Mutating a nanobody against an NlpC/P60 domain

The target, an NlpC/P60 domain-containing protein from an unclassified Olsenella: MPETPQEPEQQPETPPSQGSGGHTPSGGGVATALAQVGKPYVLGTAGPDTFDCSGLVCYSYGYARGRTTYQMINSLKSTGDWKTSMSQLNYGDLIFTSSGHVGIYLGGGQLVHAATPAVGVVVANVWAFYGGGPY

The starting nanobody (VHH): QVQLQESGGGLVQAGGSLRLSCAASGSTSNIAIMDWDRQAPGKQRELVATISRGGRIYYADSVKGRFTISRDNAKNTVYLQMNSLKPEDTAVYYCNAAGYRGLDDQIDYWGQGTQVTVSS

Backbone model:
Amino acid sequence: MPETPQEPEQQPETPPSQGSGGHTPSGGGVATALAQVGKPYVLGTAGPDTFDCSGLVCYSYGYARGRTTYQMINSLKSTGDWKTSMSQLNYGDLIFTSSGHVGIYLGGGQLVHAATPAVGVVVANVWAFYGGGPY
Amino acid sequence: QVQLQESGGGLVQAGGSLRLSCAASGSTSNIAIMDWDRQAPGKQRELVATISRGGRIYYADSVKGRFTISRDNAKNTVYLQMNSLKPEDTAVYYCNAAGYRGLDDQIDYWGQGTQVTVSS
Repeated sequence: MPETPQEPEQQPETPPSQGSGGHTPSGGGVATALAQVGKPYVLGTAGPDTFDCSGLVCYSYGYARGRTTYQMINSLKSTGDWKTSMSQLNYGDLIFTSSGHVGIYLGGGQLVHAATPAVGVVVANVWAFYGGGPY
Repeated sequence: QVQLQESGGGLVQAGGSLRLSCAASGSTSNIAIMDWDRQAPGKQRELVATISRGGRIYYADSVKGRFTISRDNAKNTVYLQMNSLKPEDTAVYYCNAAGYRGLDDQIDYWGQGTQVTVSS
């Protein structure tokens, strides 16, 4: 095999083969998410220029817990990490304000998230709690 | 409401190829994400590949270089070309589509799954 051109949309001449979500999960994932503040929300996108809510998570943490909020919730439940009280969350945990919306918890009742098309990626006060857990 | 129908699974020898298809029907105008997951017996479901409406693609490391996802937006159909199949690829493969209700409320739709079995 003279080259590695097996990926259709991402087969430029030799793309990096490592990094399945582009970023390694860690406390550094929060720093990545915060660096996106001010960028637009676009449905179905996961960076680098635009994000939806779960796309910001994928850009910041990778794809090990899936792409969509439902996949992420199911992943957290399947690993025994789903938390039903906000007091159980730590800095950098995923926080779901509904089954269809996710952000990254910053402590102190704050999250970073891609909010809506009108707002984009922001830090905001948590306004509702559905569940959460460690990435 | 969206309905998803997978096809193309089956039994194949190691090193072989299969092509999965998933057709979406119904209220498909709000679908922004389509992807393939798989679940092997006794394992957690994992994301295999995802393609957004804008064409951005992700592959799991275990399939990168061997699997190709593509989407025909006119037909609301996503495909997974699986080459160089290994016994470790044996799983039920599920099509997933995601869109939004309102401003930010994500909703998923799932197919019933199609079995892929790779024999040594």

The site on the target combines a loop stretch from Tyr41 to Gly47, the nearby Asp52, a run from Tyr63 to Gln71, and a patch around Ser98, His101, Thr116 and Pro117. The binder meets it with all three CDR loops and some framework residues. Numbering is sequential along each chain and follows no antibody scheme.

All structures here are computed, and every outcome is a prediction from a modelled interface, with nothing measured. Each variant mutates the baseline, meaning the best binder so far, and is compared with it.

Q: The binder's Asp108, in CDR3, hydrogen bonds to target Thr68 and rests against Thr68 and Tyr70. What does D108Q do?

A: Predicted binding is improved, and D108Q enters the baseline. Gln108 makes the same contacts as the aspartate. Elsewhere, binder Gln106 gains a backbone hydrogen bond to target Tyr70 and binder Asp105 meets target Gly100, while binder Asp37 loses its bond to target Gln71. A neutral amide probably suits this spot because it can hydrogen bond without the cost of partly burying a charge.

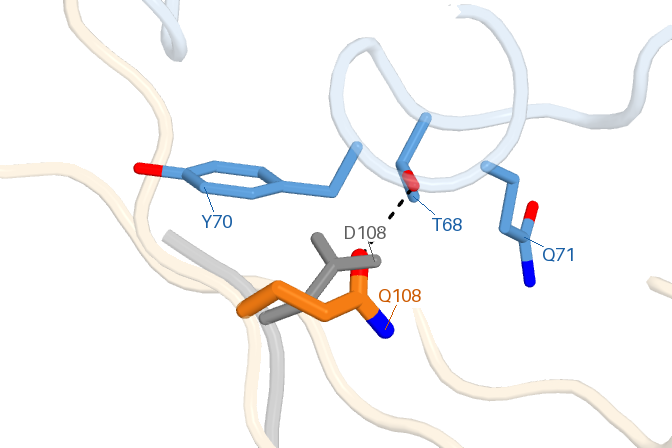
D108Q beside target Thr68, Tyr70 and Gln71, with the old side chain in gray, the new one in orange and target residues in blue. Each close-up shows one of several predicted models, with close polar atoms joined by dashes; the description keeps to bonds found in a majority of the models.

Q: In CDR1, binder Ala32 lies against target Leu43. In CDR2, binder Arg56 only grazes target Ala46, Gly47, Pro48, Tyr59 and Tyr63. How does A32E with R56Q fare?

A: The pair is predicted to stabilize the complex, and both mutations are carried forward. Glu32 touches target Leu43 and Gly44, although binder Ile33 loses contact with that glycine. Gln56 settles against target Thr45 and hydrogen bonds to the backbone of Ala46 and Gly47. The shorter amide may fit this loop better than a long, mobile arginine, but the gain cannot be assigned to either mutation alone.

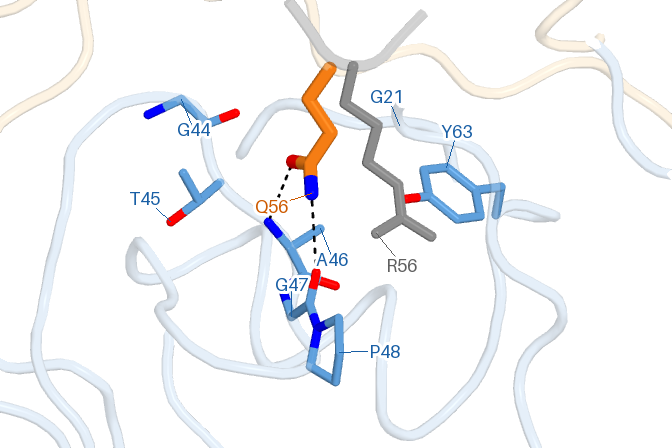
R56Q with target Gly21, Gly44, Thr45, Ala46, Gly47, Pro48 and Tyr63.

Q: Binder Gly55, in CDR2, has no stable contact with the target, and Leu103, in CDR3, just brushes target Tyr41 and Pro117. What follows from G55L and L103Q?

A: Predicted binding is essentially unchanged, so the baseline stays. Leu55 finds no lasting partner. Gln103 touches target Pro117 and bonds to Tyr41 through its backbone, which requires no particular side chain. Added contacts need not bring a net gain.

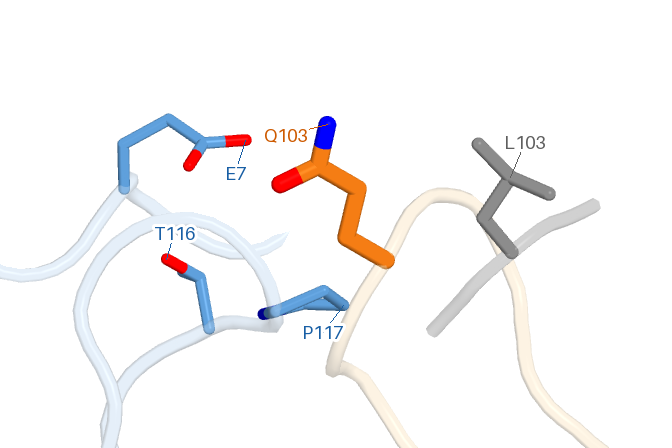
L103Q with target Glu7, Thr116 and Pro117.

Q: What happens when the same binder glycine, with no steady partner on the target, takes the single mutation G55S?

A: The variant is about as likely to bind as the baseline, by the model, and is not kept. Serine, like leucine, makes no consistent contact, suggesting that position 55 lies outside the working interface.

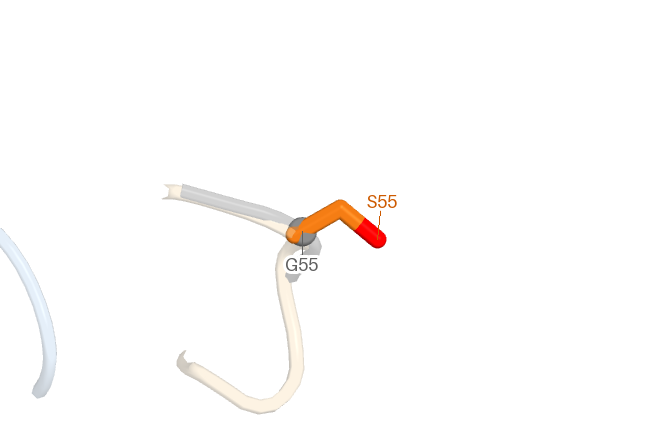
G55S, with no target residue close enough to be drawn.

Q: Binder Ile33, in CDR1, sits against target Arg67 and Thr68, while Ser52, in CDR2, touches target Gly44. What is the effect of I33V and S52N?

A: Predicted binding is reduced, and the baseline stands. Val33 touches target Gly44 and Arg67 but no longer Thr68. Asn52 keeps the contact with Gly44 and adds a hydrogen bond to its backbone. Binder Tyr100 gains packing against target Asp52, but binder Glu32 and Gln56 lose their contacts with target Gly44 and Thr45, respectively. The shorter valine may fill its space less well, or the larger asparagine may disturb its neighbours.

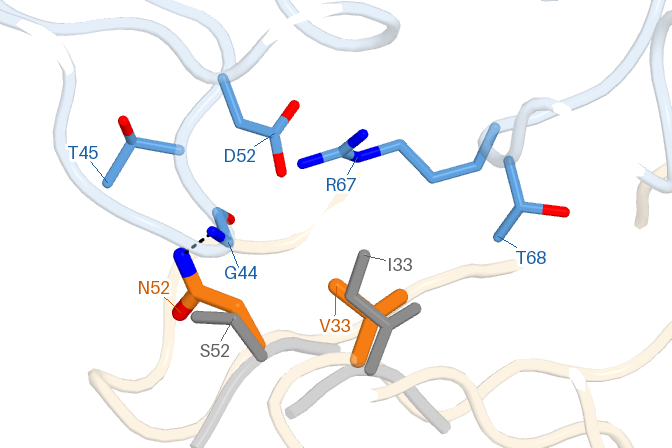
I33V and S52N with target Gly44, Thr45, Asp52, Arg67 and Thr68.

Q: The binder's Tyr100, in CDR3, leans on target Leu43 and hydrogen bonds to target Asp52. How does Y100L compare?

A: It is predicted to destabilize the complex greatly and is set aside. Leu100 still touches Leu43, and binder Ile33 regains target Gly44, but the bond to Asp52 is gone. Tyrosine offers a ring for the nonpolar neighbour and a hydroxyl for the carboxylate. Leucine can do only the first job, which likely explains the loss.

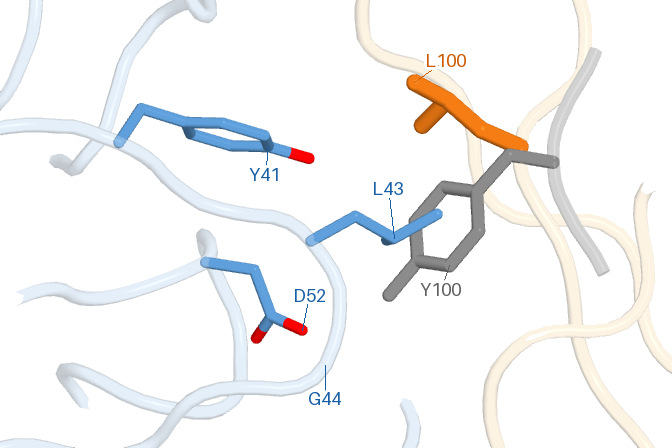
Y100L with target Tyr41, Leu43, Gly44 and Asp52.

Q: Within CDR3, binder Leu103 lightly touches target Tyr41 and Pro117, and Asp105 hydrogen bonds to target Ser98. What do L103M and D105S do together?

A: The modelled score shows no real difference, and neither is adopted. Met103 lies against target Leu43 and Pro117 and makes a backbone hydrogen bond to Tyr41. Ser105 gives up the hydrogen bond and only skims target Ser98 and Gly100. A gain may offset a loss, or both changes may matter little.

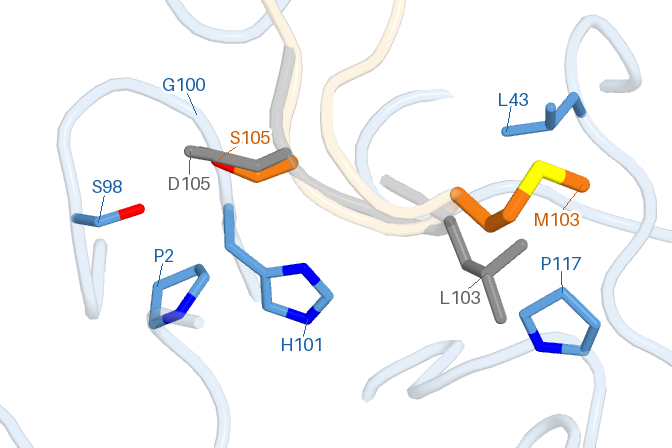
L103M and D105S with target Pro2, Leu43, Ser98, Gly100, His101 and Pro117.

Q: Binder Glu32 contacts target Leu43 and Gly44, and binder Gln108 bonds to target Thr68 while resting on Tyr70. What comes of E32L with Q108D?

A: By the model, this variant is far less likely to bind, so the baseline holds. Leu32 keeps both contacts, and Asp108 still bonds to Thr68 and touches Thr68 and Tyr70. Binder Asp37 recovers its bond to target Gln71, and binder Thr50 meets target Tyr63. However, binder Gln106 loses its backbone bond to Tyr70, and binder Ser52 and Gln56 lose packing against the target's Gly44 and Thr45. Restoring the acid undoes an earlier gain and probably contributes, though Leu32 may share the blame.

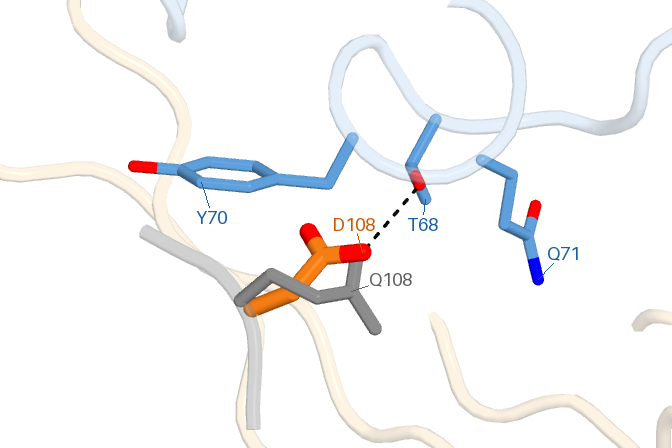
Q108D with target Thr68, Tyr70 and Gln71.

Q: Binder Ile107, in CDR3, makes only glancing contact with target Tyr70. What does I107W bring?

A: The variant is inferior by the predicted score and is dropped. Trp107 engages Tyr70 no more closely, and the binder shifts on the target. Binder Tyr100 gains packing against target Asp52, but framework Trp110 comes away from target Tyr70 and Gln71. The bulky ring seems to displace existing contacts without making its own.

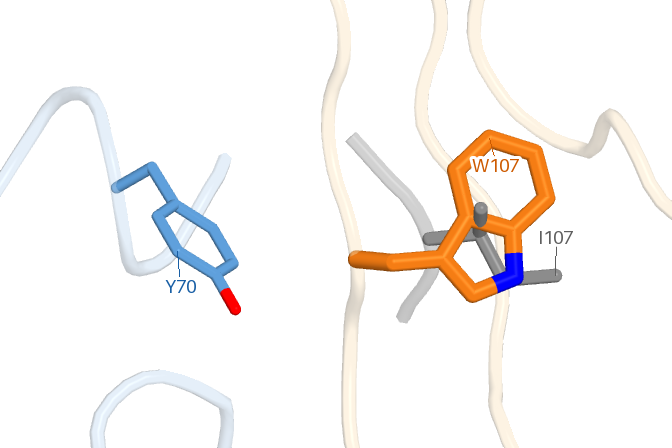
I107W with target Tyr70.

Q: In CDR2, binder Thr50 touches target Arg67, and Gln56 touches target Thr45 and bonds to the backbone of Ala46 and Gly47. Where do T50Q and Q56L lead?

A: Predicted binding is sharply reduced, and the baseline is retained. The model cannot place this binder with confidence, so no new contacts can be described. A leucine side chain cannot make the hydrogen bonds of Gln56, and a longer residue at 50 might crowd the interface, but both explanations are conjecture.

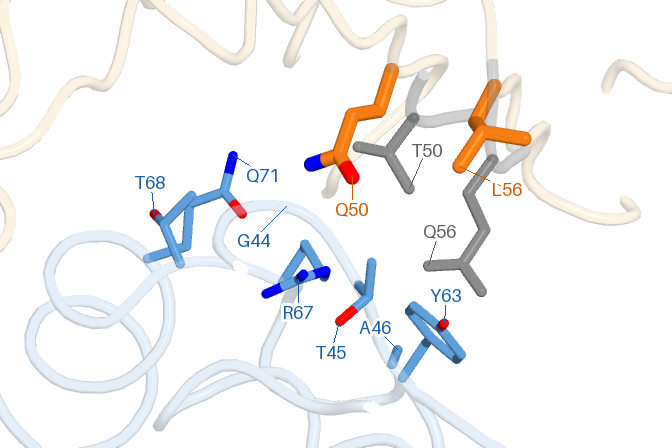
Q56L and T50Q with target Gly44, Thr45, Ala46, Tyr63, Arg67, Thr68 and Gln71.

Q: Binder Gln108 hydrogen bonds to target Thr68 and lies against Tyr70. What is the result of Q108E?

A: The mutation is predicted to destabilize the complex severely and is not kept. Glu108 stays against Tyr70 but loses the bond to Thr68, and binder Trp110 loses target Tyr70 and Gln71. Hydrogen bonds gained in the framework, from binder Asp37 to target Gln71 and from binder Gln44 to the backbone of target Ser78, do not compensate. Glutamate is almost the same shape as glutamine, and aspartate also does worse here, so negative charge is the likely problem.

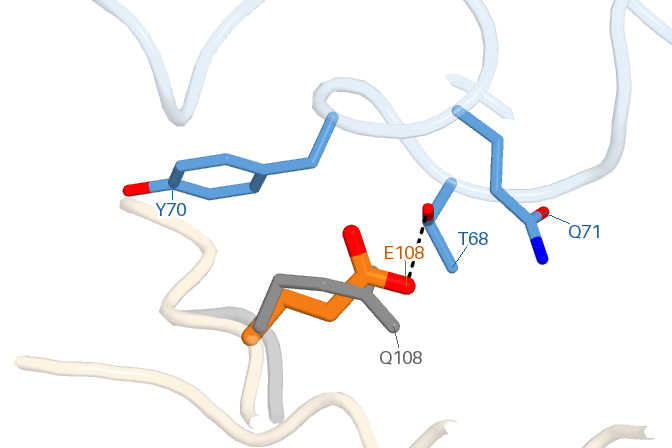
Q108E with target Thr68, Tyr70 and Gln71.

Q: Binder Tyr58, in CDR2, rests on target Tyr63, while binder Tyr100 touches target Leu43 and bonds to Asp52. How do Y58V and Y100T perform?

A: This variant is much less likely to bind, by the model, and the baseline remains. Val58 still meets Tyr63 and Thr100 still meets Leu43, but the bond to Asp52 disappears. The binder moves, its Ile33 gaining target Gly44 and its Gln56 losing target Thr45. Threonine has a hydroxyl but is presumably too short to reach the aspartate. This agrees with Y100L, although the share due to Y58V is unknown.

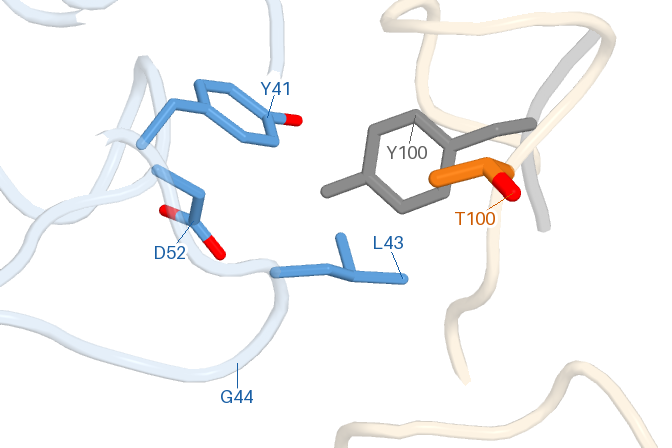
Y100T with target Tyr41, Leu43, Gly44 and Asp52.

Q: Binder Ile33 contacts target Arg67 and Thr68, and binder Leu103 sits at the fringe of target Tyr41 and Pro117. What about I33V with L103G?

A: Predicted binding is greatly reduced, and both are discarded. Val33 retains only Arg67, and Gly103 has no stable contact. Binder Gln106 loses a hydrogen bond to target Thr69, binder Glu32 loses target Gly44, and binder Gln56 trades packing on target Thr45 for Ala46. Both Val33 variants lose the Thr68 contact and fare worse, which casts suspicion on valine without isolating it. Glycine may also make CDR3 too flexible.

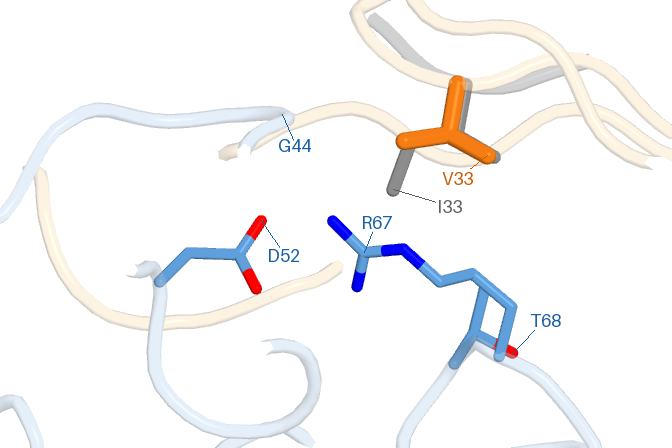
I33V with target Gly44, Asp52, Arg67 and Thr68.

Q: Binder Tyr58 lies against target Tyr63, and binder Asp105 hydrogen bonds to target Ser98. What do Y58H and D105E do?

A: The variant is superior by the predicted score, and both mutations join the baseline. His58 keeps the Tyr63 contact, Glu105 keeps the Ser98 bond, and binder Gln56 adds packing against target Ala46. The smaller ring or the longer acid may fit more comfortably, but such similar contacts do not reveal which mutation helps.

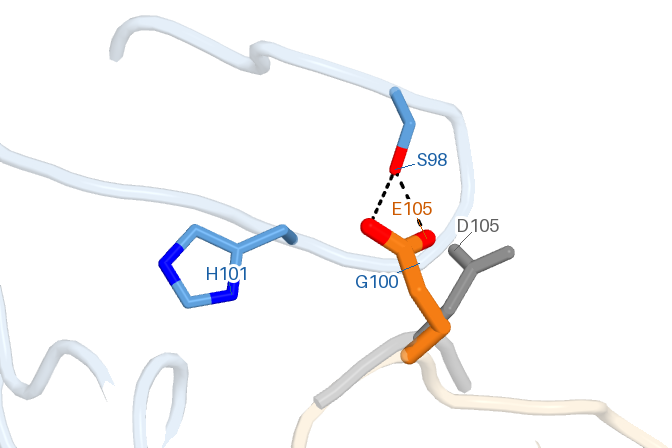
D105E with target Ser98, Gly100 and His101.

Q: Binder Ile33 sits against target Arg67 and Thr68. Binder Asp104, in CDR3, touches target Thr116 and bonds through its backbone to His101. What is the outcome of I33D and D104Y?

A: The pair is predicted to destabilize the complex strongly, and the baseline is kept. Asp33 ends up near target Asp52, bringing two negative charges together. Tyr104 touches target Tyr41 and Thr116 but lacks the bond to His101. The binder shifts, and its Gln56 loses packing against target Ala46. Charge repulsion and the added bulk at 104 are both plausible causes.

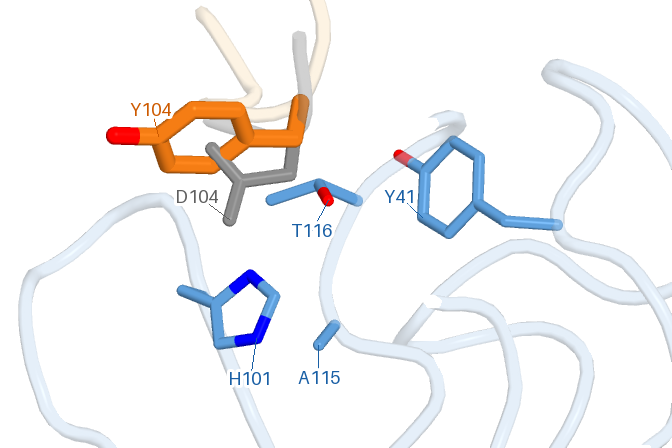
D104Y with target Tyr41, His101, Ala115 and Thr116, the old binder being laid onto the new pose.

The best design overall carries A32E, R56Q, Y58H, D105E and D108Q. Its predicted binding is greatly improved over the start, and its interface is modelled with confidence.

Its sequence: QVQLQESGGGLVQAGGSLRLSCAASGSTSNIEIMDWDRQAPGKQRELVATISRGGQIHYADSVKGRFTISRDNAKNTVYLQMNSLKPEDTAVYYCNAAGYRGLDEQIQYWGQGTQVTVSS

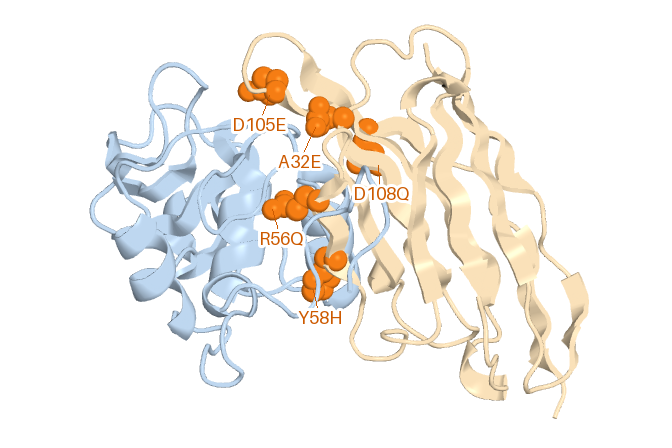
The whole final complex, with the target in pale blue, the binder in pale orange and the side chains that differ from the start as orange spheres.

For this target, the predictions most clearly favor two CDR3 residues, each tested by single mutations. Position 100 does best with tyrosine, which reaches both target Leu43 and Asp52. Position 108 does best with a neutral glutamine beside target Thr68 and Tyr70. Between them, binder Gln106 is never mutated but makes a web of hydrogen bonds to target Ser54, Thr69, Tyr70 and Gly100. The framework contributes too, with binder Trp110 against target Tyr70 and Gln71.

On weaker evidence from paired mutations, the predictions favor a nonpolar isoleucine at 33 against target Arg67 and Thr68, and glutamine at 56 for the backbone of target Ala46 and Gly47. They also support glutamate at 32 and 105, histidine at 58, and keeping binder Thr50, Ser52 and Asp104. Position 55 appears tolerant, and 103 accepts glutamine or methionine in the pairs tried.

The predictions argue against an acid at 108, leucine or threonine at 100, and tryptophan at 107. Less certainly, they discourage a shorter or acidic side chain at 33, leucine at 56 and glycine at 103.